Fitting a minibinder to thiamine kinase

The surface of thiamine kinase covered by this binder was mostly helical, with tryptophans, leucines, a methionine and a tyrosine set among charged side chains. The target came from Enterobacteriaceae, and the sequence used may be just one domain of the enzyme. The binder was a 94-residue minibinder that met it with helices 1, 2 and 4.

Target sequence: MLGDGDIALELAAVWVEDERQRRQLANAYAARARIDARLLWRQIRLWQPWVIMLKAGWFEYRWRQTGEQQFIRLADETWRQLR

Starting binder: MEEELAELFRAIAAAGFSDEERIARMRRRMGRFMRELKRVSESASSSKKKKIARVFRKMEDILESSSDGSSENAIEIFEELFRLFAKLINIIFD

Predicted complex (target, then binder):
Amino acid sequence: MLGDGDIALELAAVWVEDERQRRQLANAYAARARIDARLLWRQIRLWQPWVIMLKAGWFEYRWRQTGEQQFIRLADETWRQLR
Amino acid sequence: MEEELAELFRAIAAAGFSDEERIARMRRRMGRFMRELKRVSESASSSKKKKIARVFRKMEDILESSSDGSSENAIEIFEELFRLFAKLINIIFD
């Protein structure tokens, strides 16, 4: 499922410094693929909360494996992104 | 989802849903998802609306049957809701 060809899920999962970068990537992809950029962005936005929850869980999982405080801080930060 | 990926998914979900506060956030976000998707589905064709309604009913049943807040139950809920959500996206945007 993850990364196997659902471009909206893949674009939702890409690490970006801010959401403008994600939108720029999505627009560039839509232009090249000749698909509706607005519909692609809607799909990406629908996937984003799932991605945020998975990333937060990944950081907490790493914290449980390693004991490193950076992971629990990253998990908390990621959870705060969930609106 | 492959068996190995499913196990990793469960481990990640268990870690992320290890306390009552995170479970409550997941449930609130699911409520907002369902309201948002209902609005998006209003313009869908009659055949899509029927398929969407069936998936929504399954999601509602899961959320209603899972009100006890346990982390084990939350993991099962999260996995099934993820699968159903992917199905909804495929129906809406096919």
């Amino acid at each position: 499922m993850l990364g196997d060809g659902d471009i909206a899920l893949e674009l939702a999962a890409v690490w970006v410094e801010d959401e403008r970068q994600r939108r720029q990537l999505a627009n560039a992809y839509a232009a090249r693929a000749r698909i509706d950029a607005r519909l692609l962005w809607r799909q990406i936005r629908l996937w984003q909360p799932w991605v945020i929850m998975l990333k937060a869980g990944w950081f907490e999982y790493r914290w449980r494996q390693t004991g490193e405080q950076q992971f629990i801080r990253l998990a908390d930060e990621t959870w705060r992104q969930l609106r | 989802m492959e068996e190995e990926l499913a196990e990793l998914f469960r481990a990640i979900a268990a870690a992320g849903f290890s306390d009552e506060e995170r479970i409550a956030r997941m449930r609130r976000r699911m409520g907002r998802f369902m309201r948002e998707l209902k609005r998006v589905s209003e313009s869908a064709s009659s055949s899509k609306k029927k398929k969407i309604a069936r998936v929504f009913r399954k999601m509602e049943d899961i959320l209603e049957s899972s009100s006890d807040g346990s982390s084990e139950n939350a993991i099962e809920i999260f996995e099934e809701l993820f699968r159903l959500f992917a199905k909804l996206i495929n129906i809406i945007f096919d």

All the structures and binding effects here came from computation, with nothing measured at the bench. Each candidate was made from the best design up to that point, called the template, and compared with it.

The first candidate, G16K, was predicted to bind worse. The binder's G16, in helix 1, had only grazed the target's G57, E60 and W79, and the lysine version could not be placed reliably on the target. Lysine might seem a natural partner for E60, but its charged tip may have been hard to accommodate in this partly nonpolar spot.

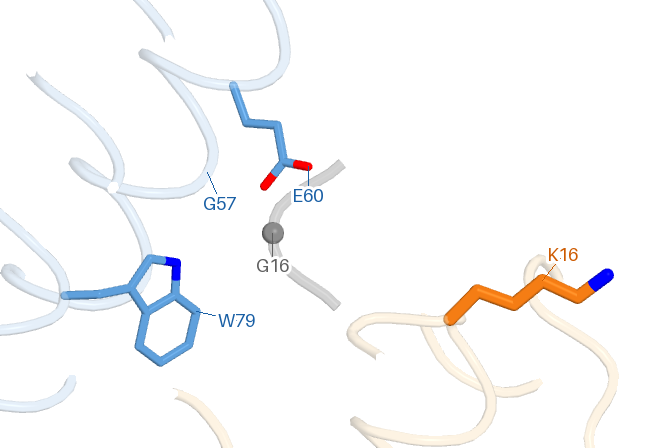
G16K laid onto the template's pose near the target's G57, E60 and W79, with the old residue gray, the new one orange and the target's residues blue. Throughout, dashed lines are the polar contacts of just the one model drawn; a bond that most other predictions lack is treated as absent in the text.

Combining R25Y, R29P, L37S and L81Q sent computed binding down. In helix 2, R25 had hydrogen bonded to the backbone of the target's W79 and L82, R29 had rested on its P49 and L82, and L37 on its L46. In helix 4, L81 had touched the target's W50. No dependable pose emerged. A proline within a helix and two leucines turned polar were all plausible liabilities, but they could not be separated.

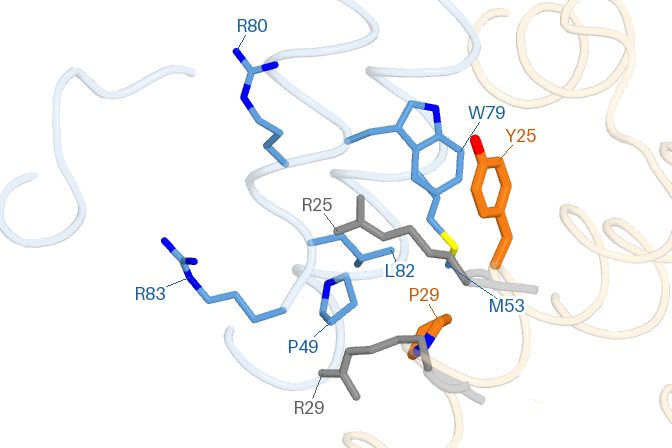
R25Y and R29P laid onto the template's pose, beside the target's P49, M53, W79, R80, L82 and R83.

The pair S18Y and R22E underperformed badly in silico, leaving no trustworthy pose. S18, in helix 1, had hydrogen bonded to the target's R64. R22, in helix 2, had formed salt bridges with the target's E60 and D76 while leaning on its W79. A glutamate there would face like charges, a likely source of trouble, though the bulky tyrosine could also have contributed.

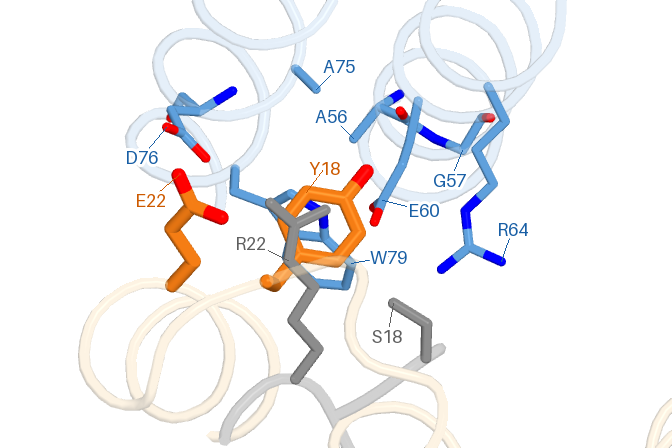
S18Y and R22E laid onto the template's pose, with the target's E60, R64, D76 and W79 among the residues drawn.

L8I with E36S was expected to hurt. The binder's L8, in helix 1, had just brushed the target's Y61, while E36, in helix 2, had lain against its L46. The candidate's position on the target was uncertain, and those modest contacts did little to explain why. Both isoleucine and serine favor helices less than the residues they replaced, which may have mattered.

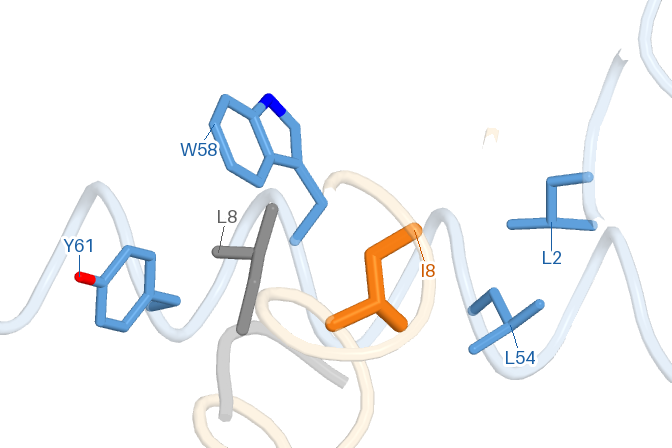
L8I laid onto the template's pose, near the target's L2, L54, W58 and Y61.

On its own, F78L was predicted to be harmful. The ring of F78, in helix 4, had sat against the target's W50, M53 and L54, and with leucine there was no convincing pose. Since leucine is also hydrophobic, this patch probably needed the size and flat shape of phenylalanine as well as its greasiness.

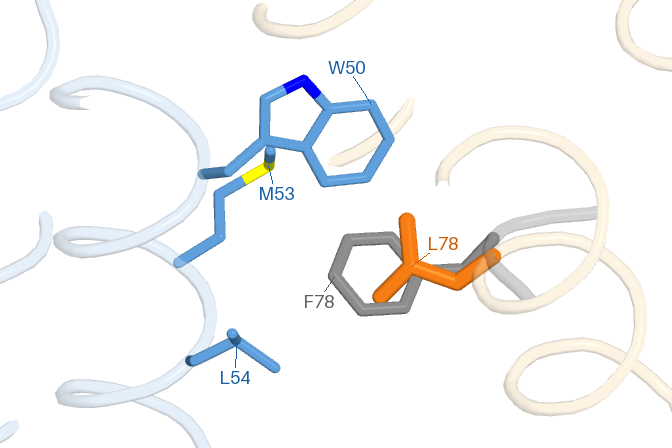
F78L beside the target's W50, M53 and L54.

Computed binding fell with I12A and R32E, and the pose was unresolved. I12, in helix 1, had nestled against the target's L54, G57 and W58, where the missing side chain of glycine leaves room for a partner. R32, in helix 2, had donated a hydrogen bond to the backbone of the target's R83. Alanine would fill less of that room and glutamate could not donate that bond, so either might have been responsible.

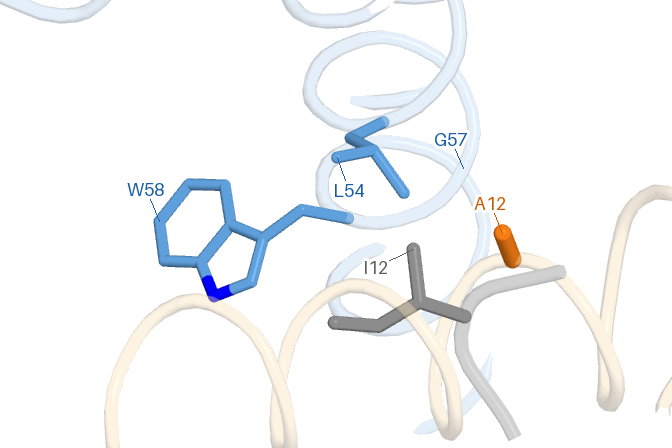
I12A next to the target's L54, G57 and W58.

The single replacement F33I outperformed the template in silico. Both residues at this helix 2 position touched the target's P49 and W50, so the differences in contacts lay elsewhere. The binder's L8 reached the target's W58, its F82 reached L54, and the backbone of its A15 hydrogen bonded to R64. Meanwhile, A15 lost touch with the target's E60, and the binder's F17 with M53. Perhaps the smaller side chain let the helices settle more comfortably. This candidate became the template.

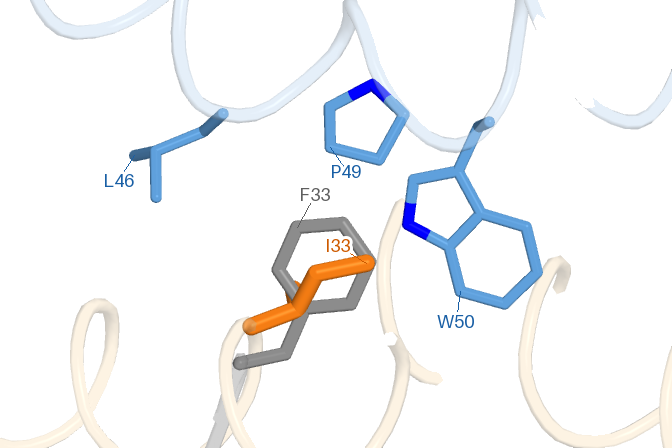
F33I beside the target's L46, P49 and W50.

L8M together with F85N was predicted to be harmless, with binding about unchanged. Methionine kept the leucine's contacts with the target's L54 and W58 and added K55. In helix 4, F85 had spanned the target's L46, W47 and W50, whereas asparagine touched only W50 but also hydrogen bonded to it. Gains and losses may have cancelled, and position 85 appeared able to accept a polar group. Neither replacement was kept.

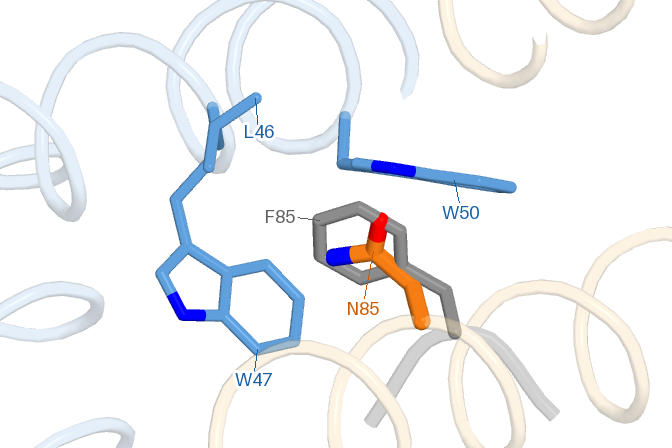
F85N with the target's L46, W47 and W50.

With I12P, computed binding dropped sharply. The binder shifted, and position 12 moved from the target's L54 and G57 to its W63 and R64. The binder's A15 lost its contact with Y61 and its backbone bond to R64, and the binder's R22 lost its salt bridge to D76. Proline lacks the backbone hydrogen that a helix relies on, so it probably distorted helix 1 as well as removing a well-fitted side chain.

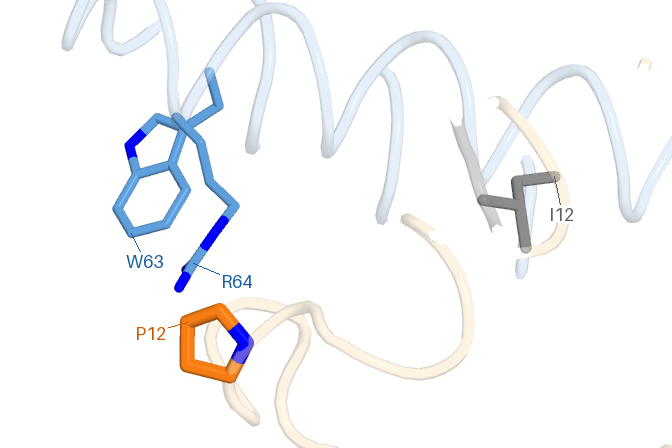
I12P near the target's W63 and R64, with the old binder laid onto the new pose.

A candidate carrying L5H, I12D, F78Y and F85W was predicted to bind far worse, and had no reliable pose. L5, in helix 1, had touched the target's L9, and the other three positions had covered its hydrophobic stretch from L46 to G57. Aspartate would put a charge against the target's L54, tyrosine would add a hydroxyl to a nonpolar patch, and tryptophan might crowd its W47 and W50. Any of these could have contributed.

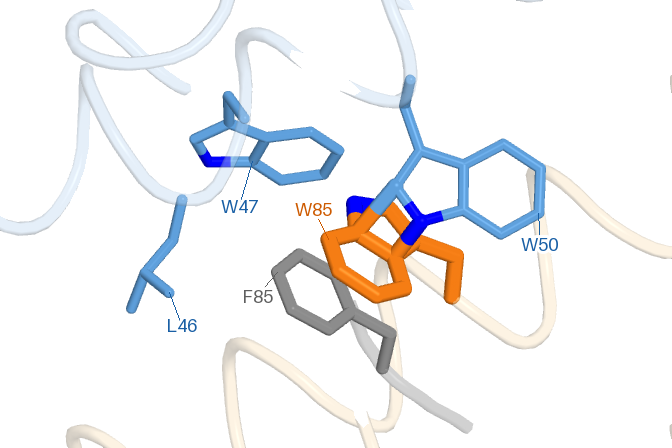
F85W among the target's L46, W47 and W50.

L8Q, R32K, I33V and F93P were jointly expected to hurt a great deal. The template had used L8 against the target's L54 and W58, R32 against the R83 backbone, I33 against P49 and W50, and F93, at the end of helix 4, against Q43 and L46. The candidate found no clear position. It had made three hydrophobic side chains smaller or more polar at once, so no single culprit stood out.

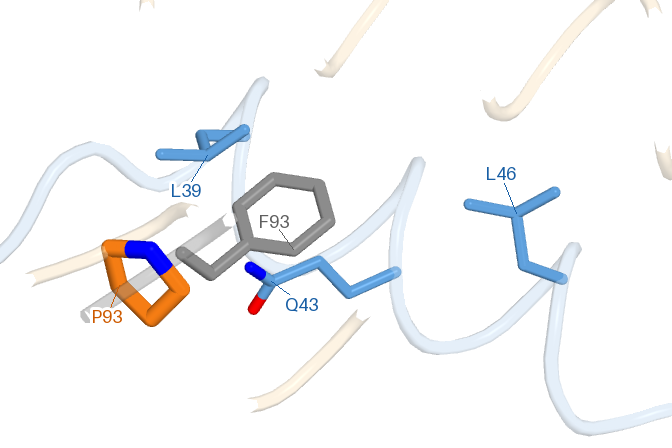
F93P near the target's L39, Q43 and L46.

A11K and G16L, both in helix 1, raised computed binding by a large margin. K11 lay against the target's Y61, as alanine had. Where glycine had made only glancing contact, L16 pressed against the target's G57 and W79. The binder's R25 also gained a salt bridge to E60, while its R22 let go of D76 and W79. Leucine plausibly filled an empty, nonpolar space that had not suited lysine, and it favors helices far more than glycine does. Neither replacement was tested alone, and both went into the new template.

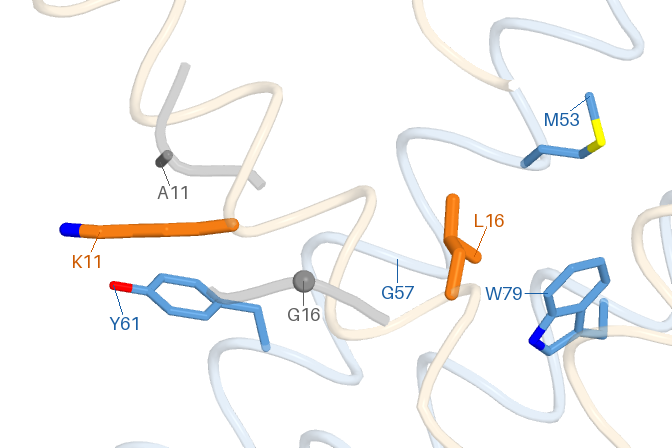
G16L and A11K with the target's M53, G57, Y61 and W79, the old binder laid onto the new pose.

The combination of A15S and F78Q underperformed that template by a wide margin in silico, with no settled pose. A15, in helix 1, had fitted against the target's E60 and Y61, and F78 against its W50 and L54. A polar amide was probably a poor substitute for the ring, in keeping with the earlier leucine result, but the serine's share was unknown.

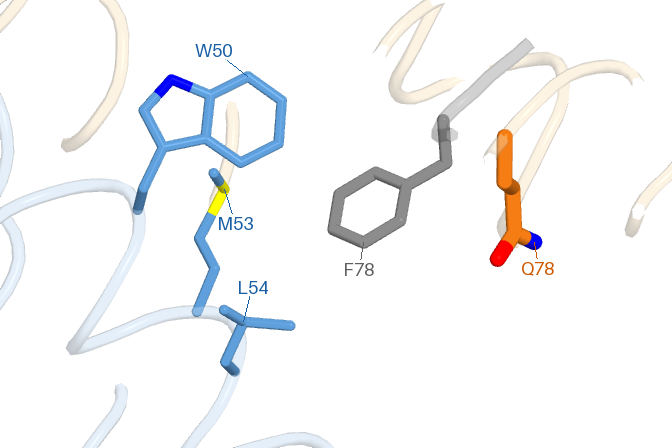
F78Q laid onto the template's pose beside the target's W50, M53 and L54.

Together, L5D, R22K, R29T and F85H were predicted to be helpful. D5 touched the target's M1, where leucine had no steady contact in this template. K22 kept the salt bridge to the target's E60, rested on W79 and no longer showed the arginine's close approach to the positive R64. T29 kept contact with the target's M53 but gave up L82 and the R83 backbone.

H85 held the phenylalanine's contacts with the target's L46, W47 and W50 and added a hydrogen bond to the L46 backbone, as a ring with polar nitrogens can. The binder's L16 also extended to M53 and A56, while its R25 lost the E60 salt bridge. The credit could not be divided, and all four replacements were carried forward.

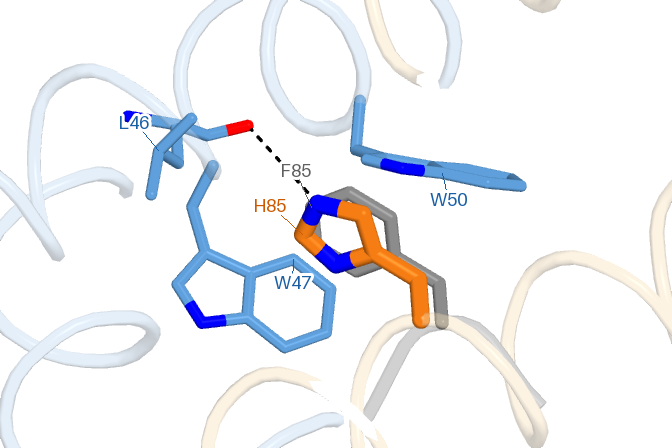
F85H against the target's L46, W47 and W50.

I12F with E36D was predicted to bind worse. Phenylalanine still touched the target's L54 and W58 but lost G57, suggesting that the ring fitted that hollow less well than isoleucine. Aspartate, one carbon shorter than glutamate, hardly reached the target's L46. The binder's K22 also lost its contact with W79. Either replacement could have caused the decline.

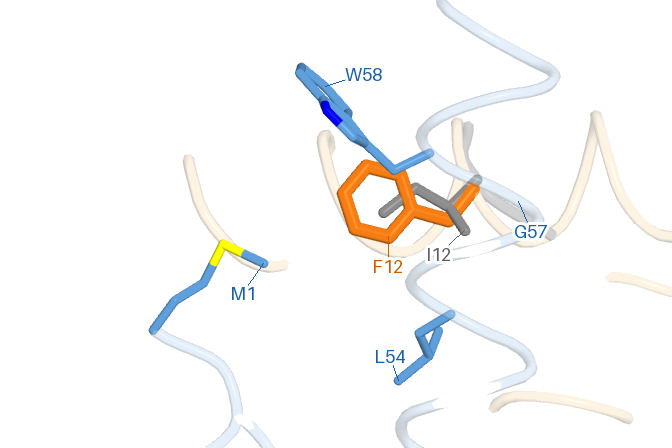
I12F near the target's M1, L54, G57 and W58.

R25A lowered computed binding. The arginine had lain along the target's W79 and L82 and hydrogen bonded to the L82 backbone, while alanine kept only W79. The binder's R32 picked up a bond to that backbone, but evidently not enough to compensate. The long stem and hydrogen-bonding tip of arginine both seemed useful here, and the replacement was dropped.

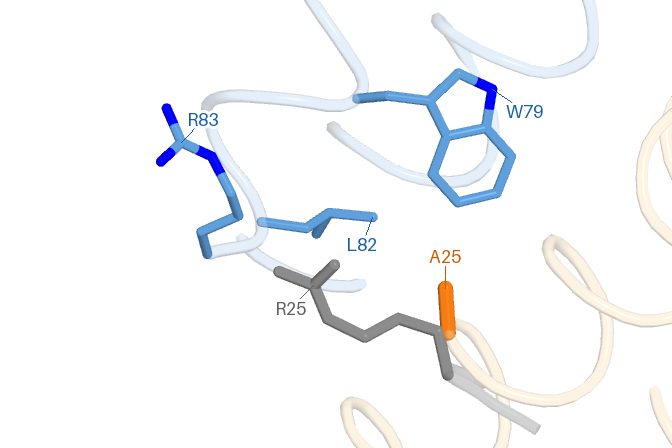
R25A beside the target's W79, L82 and R83.

The best design overall carried L5D, A11K, G16L, R22K, R29T, F33I and F85H. It was predicted to bind far better than the starting binder, and its interface was modelled with confidence.

Final binder: MEEEDAELFRKIAAALFSDEEKIARMRRTMGRIMRELKRVSESASSSKKKKIARVFRKMEDILESSSDGSSENAIEIFEELFRLHAKLINIIFD

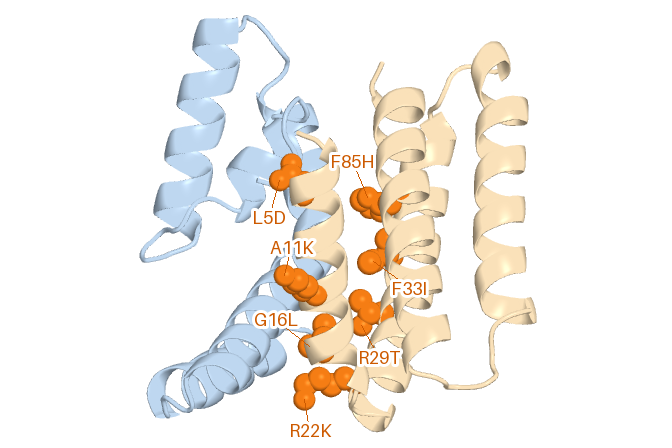
The whole final complex, with the target pale blue, the binder pale orange and the side chains that differ from the start as orange spheres.

For this target, the predictions favored closely fitted hydrophobic side chains at the center of the interface. These were phenylalanine at binder position 78 against the target's W50, M53 and L54, isoleucine at 33 against P49 and W50, isoleucine at 12 over G57, and leucine at 16 reaching W79. Around them, they favored arginine at 25 for the target's L82 backbone, a positive residue at 22 facing E60, and histidine at 85 to combine ring packing with a hydrogen bond. The evidence was most direct for positions 25, 33 and 78, since the other preferences rested largely on combined replacements.

The predictions argued against proline at binder position 12, lysine at 16 and shrinking the side chains at 25 or 78. More tentatively, they disfavored a negative charge at 22, polar groups at 12 or 78, and extra bulk at 12 or 85.